The target surface in question is a patch of helices, the strands beside them and adjoining loops, where lysines and arginines lie among aromatic and aliphatic side chains. It belongs to a CinA C-terminal domain-containing protein from Bacteroidota, and the binder is a 68-residue minibinder with two helices.

Target: MISIETVEQFHKALKKERTLTIVCAESITAGLLASTIASVSGASAILKGSIVTYDENVKVKILGVRRKILKKYTAESQQTTTAMCYGIKRLYPNADIHVAVTGMASAIDPSTDYKATASVGQIYVAIFYKKLHPFKHSFLPEDIIDKNNSRNEIRDKTVEYIFEQIEKLIA

Starting binder: SDDDEDDPLYGPLSPESKARLDALMARFLELAARLQAAYAQGKEPSDPEADGLNDEMTATPERYLAVR

Predicted structure:
């Protein structure tokens, strides 16, 4: 779980010069990004909302992601994530920051001594802040502390990664 | 096949429009890969190279990524 200090630091960064607003389109994080932002008092000044588009058809019907993109590149891809970002930006144009995230997490067998030769998670992030900023990040087995909880750790690390990229963009 | 000929907002795409969409997607992938390579070299989003790549990516027509 992300520390409250990390979330407070994110809030402070978004309020440094003026209060910046954020809206989210979430797949793999499934609401955790918005929930984490909301965990600090005063979050309504920053968080405008989030839409969880977990299923492919929800991405199409709510965010307008083209079916051809989903078929050609899959739901977990930079193209789909960028399409989600533009979809949420169209629905909520007046936020300062629009974020979309997809990814996949492989199950880790805790009885196996994993080698750091294969990804256990791959995420794609698209952040629109003045310009479109795509990000791709991979998690390795050594990034996971509790292999019985790897999926939740990857989701937490994804939120932390997104905070880090936003903080860099607005600095 | 799972080809989607019935776009909910635009309907079936002509062969010409499909080719243009494919070309735009290929260009987007190329730009994204170059940007990720720049980040791997330690460049920040504010770096002139990264900023220029973001400009080109932002110029990609939104309609080819998501319906209006």

All structures and effects on binding here are computed predictions, not measurements. Each variant makes one swap in the baseline, the best design up to that point, and is compared with it.

What does L65V, in the binder's second helix, do?

Prediction: It scores level with the baseline and is not kept. Valine is shorter than leucine and less suited to a helix, but neither design can be placed reliably on the target, so there are no contacts to compare.

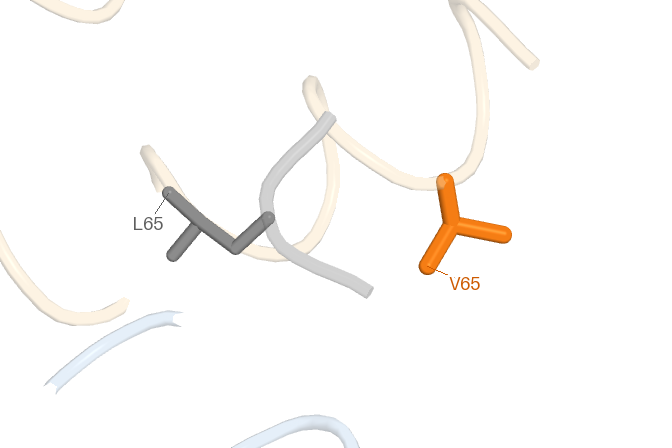
L65V, with the old binder overlaid on the new pose, the old side chain gray and the new orange; target residues, blue in other close-ups, are too distant to draw. Dashes in these pictures mark polar contacts in a single prediction; only those that persist from model to model count as bonds in the text.

How does Q36L, in the first helix, fare?

Prediction: The score hardly moves, and glutamine stays. Trading a polar amide for a hydrophobic side chain leaves the binder's placement uncertain.

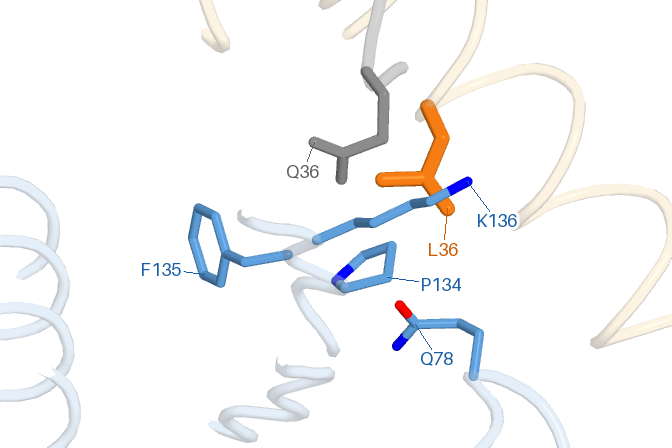
Q36L, with target Q78, P134, F135 and K136.

What about Y64W, a larger ring in the second helix?

Prediction: Variant and baseline score about alike, so tyrosine remains. Tryptophan offers more surface to bury, yet no dependable docking emerges.

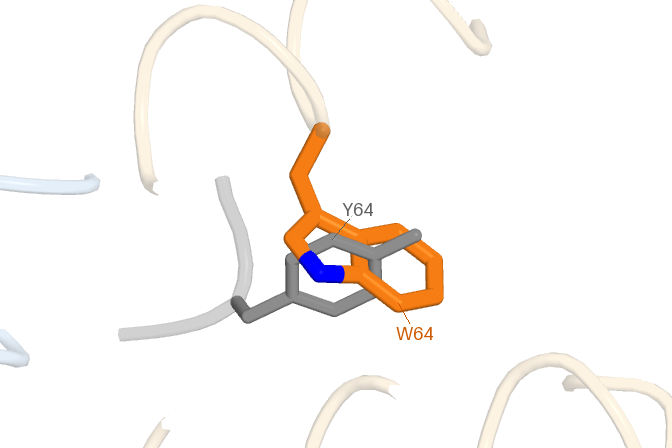
Y64W, with the old binder overlaid on the new pose and no target residue near enough to draw.

What happens with F28R, in the first helix?

Prediction: This variant scores below the baseline and is dropped. A hydrophobic ring becomes a flexible, positively charged chain, but without a trustworthy pose for either design, contacts cannot explain the decline.

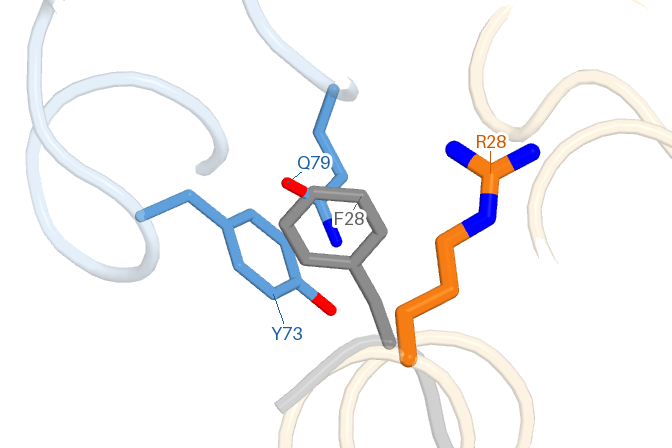
F28R in overlay, with target Y73 and Q79.

And A32R, one turn along that helix?

Prediction: Arginine scores below alanine, and the baseline stands. Added positive charge may suit this basic surface poorly, although the binder's position is still unresolved.

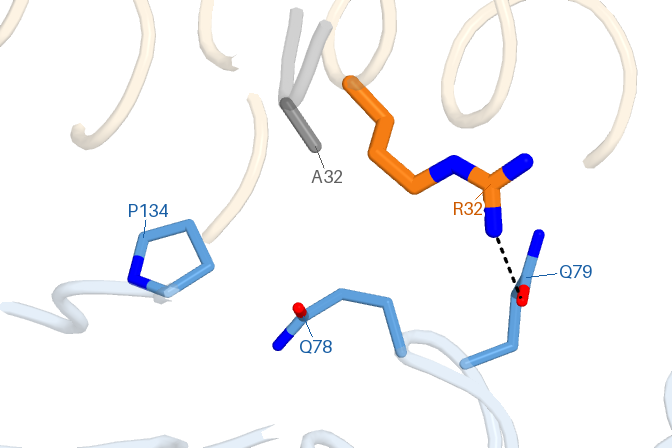
A32R, with target Q78, Q79 and P134.

How does T58D, in the second helix, compare?

Prediction: It comes in below the baseline and is set aside. Aspartate adds a charge and removes threonine's methyl group; with neither design reliably docked, the cause remains open.

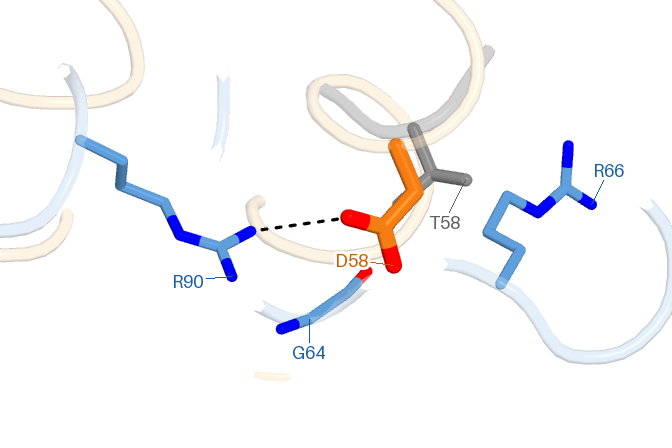
T58D in overlay, with target G64, R66 and R90.

What does A32D do in the first helix?

Prediction: It scores above the baseline and is carried forward. The binder now takes a well-defined position, with D32 resting against target P134 on a strand. Since arginine here scores below alanine and aspartate above, negative charge plausibly complements the basic surface. D32 makes no salt bridge, however, so any such attraction would act at longer range.

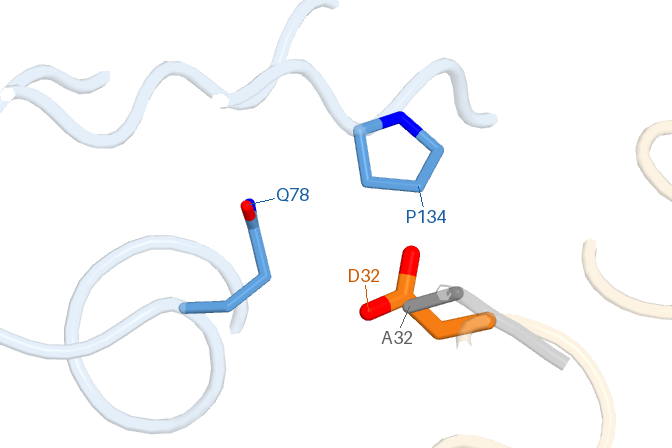
A32D, with target Q78 and P134.

With A32D in place, how does T58D fare?

Prediction: The variant falls far below the baseline, and threonine is retained. Binder T58 lies against target F128 and K131 and hydrogen bonds to the backbone of target L132; with aspartate, the binder no longer docks reliably. The site probably needs threonine's hydroxyl, a hydrogen bond donor that aspartate lacks, or resists burying a charge. A nearby lysine does not guarantee that an acid will fit.

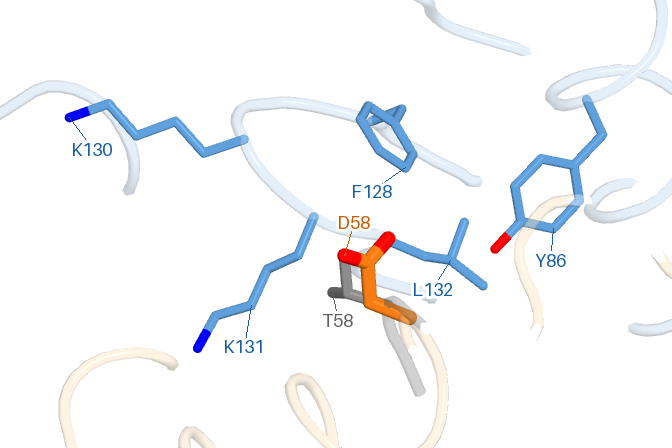
T58D, with target Y86, F128, K130, K131 and L132.

What follows from Y10D, in the loop before the first helix?

Prediction: Scoring above the baseline, this swap joins A32D. Y10 leans on target R90, whereas D10 forms a salt bridge with target R66, and the binder repositions. Binder D7 also pairs with R66, while binder L9 touches R66 and hydrogen bonds through its backbone to target K68. Binder P8 leaves target G64, and binder L21 and D22 lose their contacts with R66. The gain seems to come from matching an acidic loop to a basic patch.

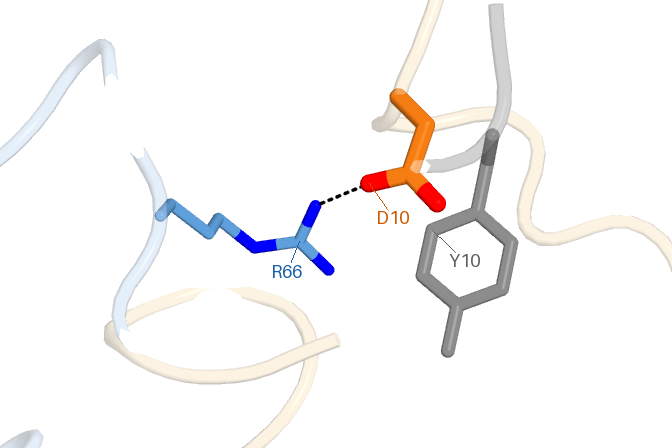
Y10D in overlay, with target R66.

What is the effect of M25R, in the first helix?

Prediction: It lands far below the baseline and is discarded. Binder M25 sits against the ring of target Y73, while the arginine variant has no dependable placement. The likely problem is that a hydrophobic contact gives way to a positive charge close to target K68 and K72.

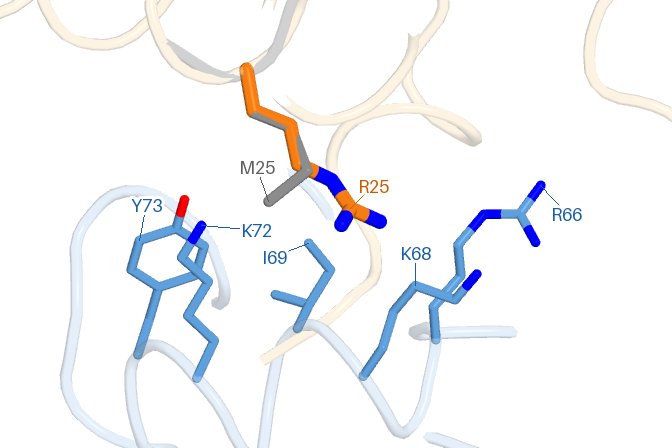
M25R overlaid on the earlier pose, with target R66, K68, I69, K72 and Y73.

Where does E62Q, in the second helix, place the design?

Prediction: About even with the baseline, which keeps its glutamate. Both side chains lie against target Y86, suggesting that this contact depends more on shape than on charge. The backbone hydrogen bond from binder L9 to target K68 disappears at no evident cost.

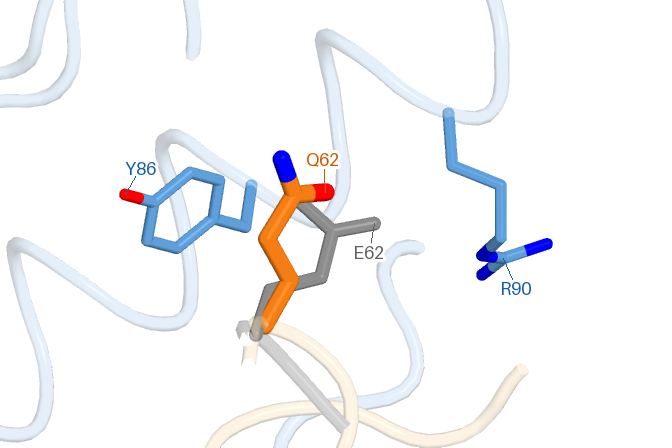
E62Q, with target Y86 and R90.

What about R68E, which reverses the charge at the binder's C-terminal residue?

Prediction: The swap scores below the baseline and is not adopted. Binder R68 shares a backbone-to-backbone hydrogen bond with target G64, while E68 only grazes target R90. Binder L9 also loses target R66 and K68, and binder N54 no longer rests against target H133. These losses apparently outweigh any benefit from extra negative charge.

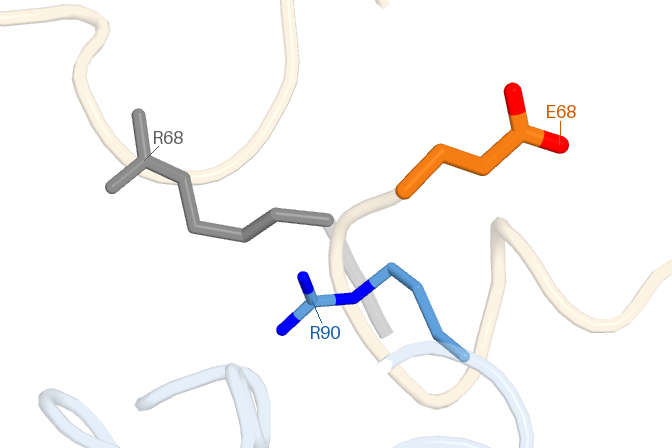
R68E in overlay, with target R90.

How does A66Q, at the end of the second helix, turn out?

Prediction: Glutamine scores below alanine, which stays. Binder A66 touches target A83 and shares a backbone hydrogen bond with target R66. Glutamine reaches further across the target, hydrogen bonding to R90 and the backbones of L63, G64 and A83, and pressing against G64 and Y86. Binder L65 takes over the bond to R66 and gains target I69 and T82. However, binder L9 loses target R66 and K68, and binder F28 loses target L132. Making room for glutamine may cost more than its new bonds return.

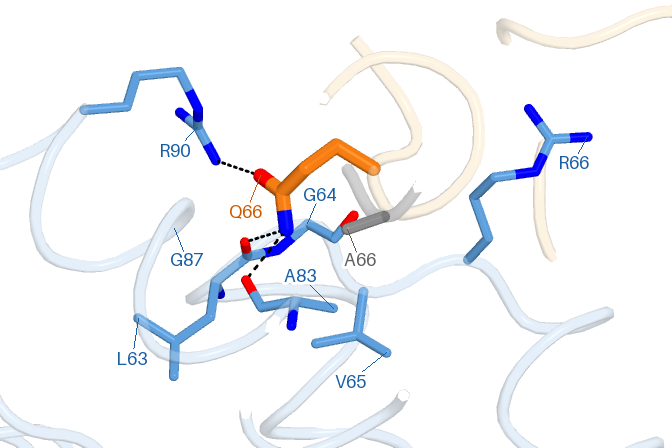
A66Q, with target L63, G64, R66, A83 and R90 among the residues drawn.

And R68Y, a ring at the C terminus?

Prediction: Its score is below the baseline's, so arginine remains. Tyrosine lies against target G64 and R66, and binder D7 gains a hydrogen bond to the backbone of target R67, but the backbone bond to G64 is gone. Both replacements at this position lose that bond, hinting that arginine helps the tail keep a favorable shape.

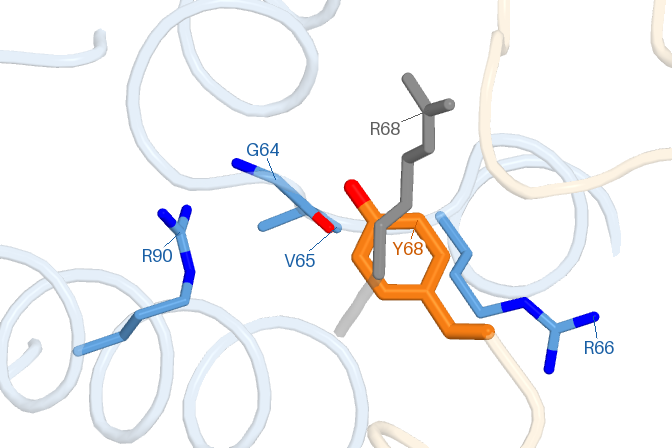
R68Y, with target G64, V65, R66 and R90.

What does P61F do within the second helix?

Prediction: It scores far above the baseline and is kept alongside A32D and Y10D. Proline makes no consistent contact, whereas phenylalanine nestles against T82, A83 and Y86 on a target helix. As the binder resettles, its P8 meets target V60, its L21 meets target K68, and its E62 hydrogen bonds to target Y86. Binder L9 gives up target R66 and K68, and binder Q36 leaves target F135. Covering hydrophobic surface probably drives the gain, though removing a proline from a helix may also contribute.

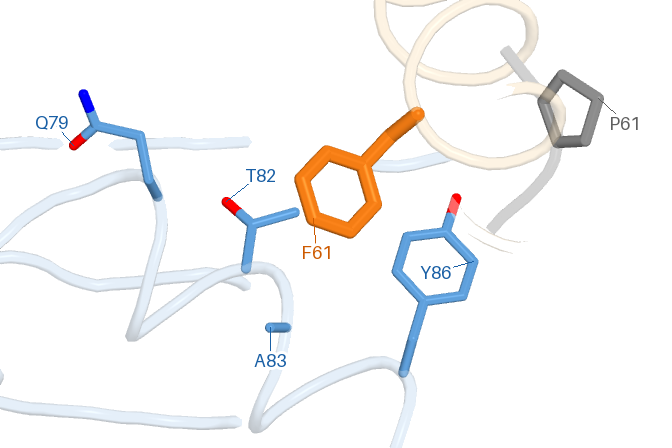
P61F in overlay, with target Q79, T82, A83 and Y86.

What comes of F28V, in the first helix?

Prediction: The score drops far below the baseline, and phenylalanine stays. Binder F28 spans target T82 and L132, linking a helix and a strand, while valine holds no lasting contact. Binder D22 loses its salt bridge to target K72 and binder M25 loses target I69, although binder T58 picks up target K131. With arginine also scoring lower earlier, this position appears to need both reach and hydrophobicity.

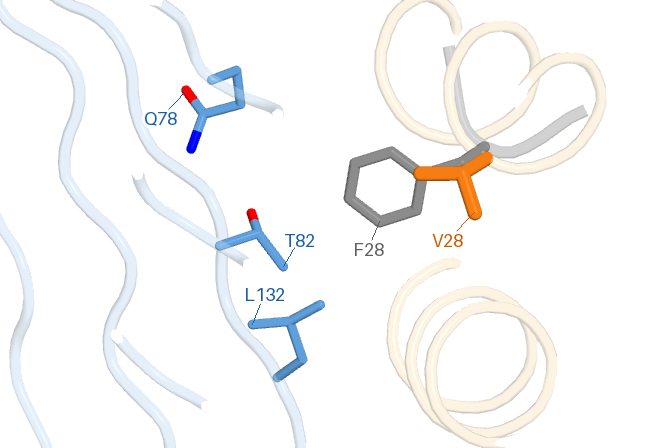
F28V, with target Q78, T82 and L132.

The best design overall is Y10D+A32D+P61F, which scores far above the start and has a confidently predicted interface.

Final binder: SDDDEDDPLDGPLSPESKARLDALMARFLELDARLQAAYAQGKEPSDPEADGLNDEMTATFERYLAVR

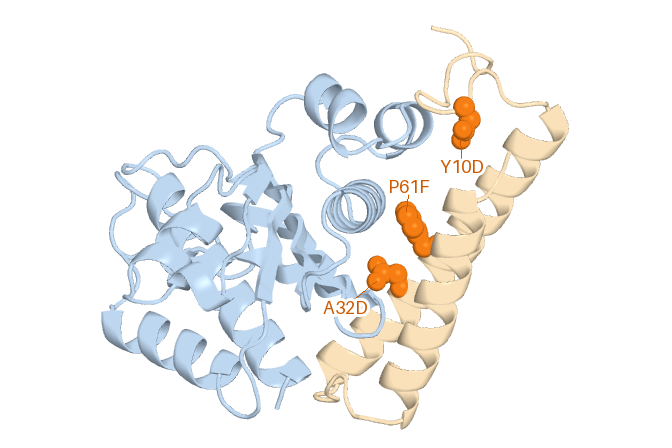
The whole final complex, with the target pale blue, the binder pale orange and the side chains that differ from the start as orange spheres.

What does this target want from a binder?

The predictions favor a hydrophobic center, with large rings at binder positions 28 and 61 and methionine at 25. F28 covers target T82 and L132, F61 covers target T82, A83 and Y86, and M25 meets target I69, Y73 and Q79. Binder L35, Y39, P45 and M57 extend the modelled interface over target P134 and F135, though no variant tests them.

Around that center, they favor well-placed acids, namely aspartate at binder positions 10 and 32. Neither keeps a steady contact in the final model, so their benefit may lie in overall charge or positioning. The final salt bridges run from binder D6 to target K71, D7 to R66, D22 to K68 and K72, and D51 and D55 to K131. At binder position 58, threonine is preferred, with its hydrogen bond to the backbone of target L132.

The predictions disfavor arginine at binder positions 25, 28 and 32, valine at 28, aspartate at 58, glutamine at 66, and glutamate or tyrosine at 68. They reward a new charge or a larger side chain only where the local surface suits it.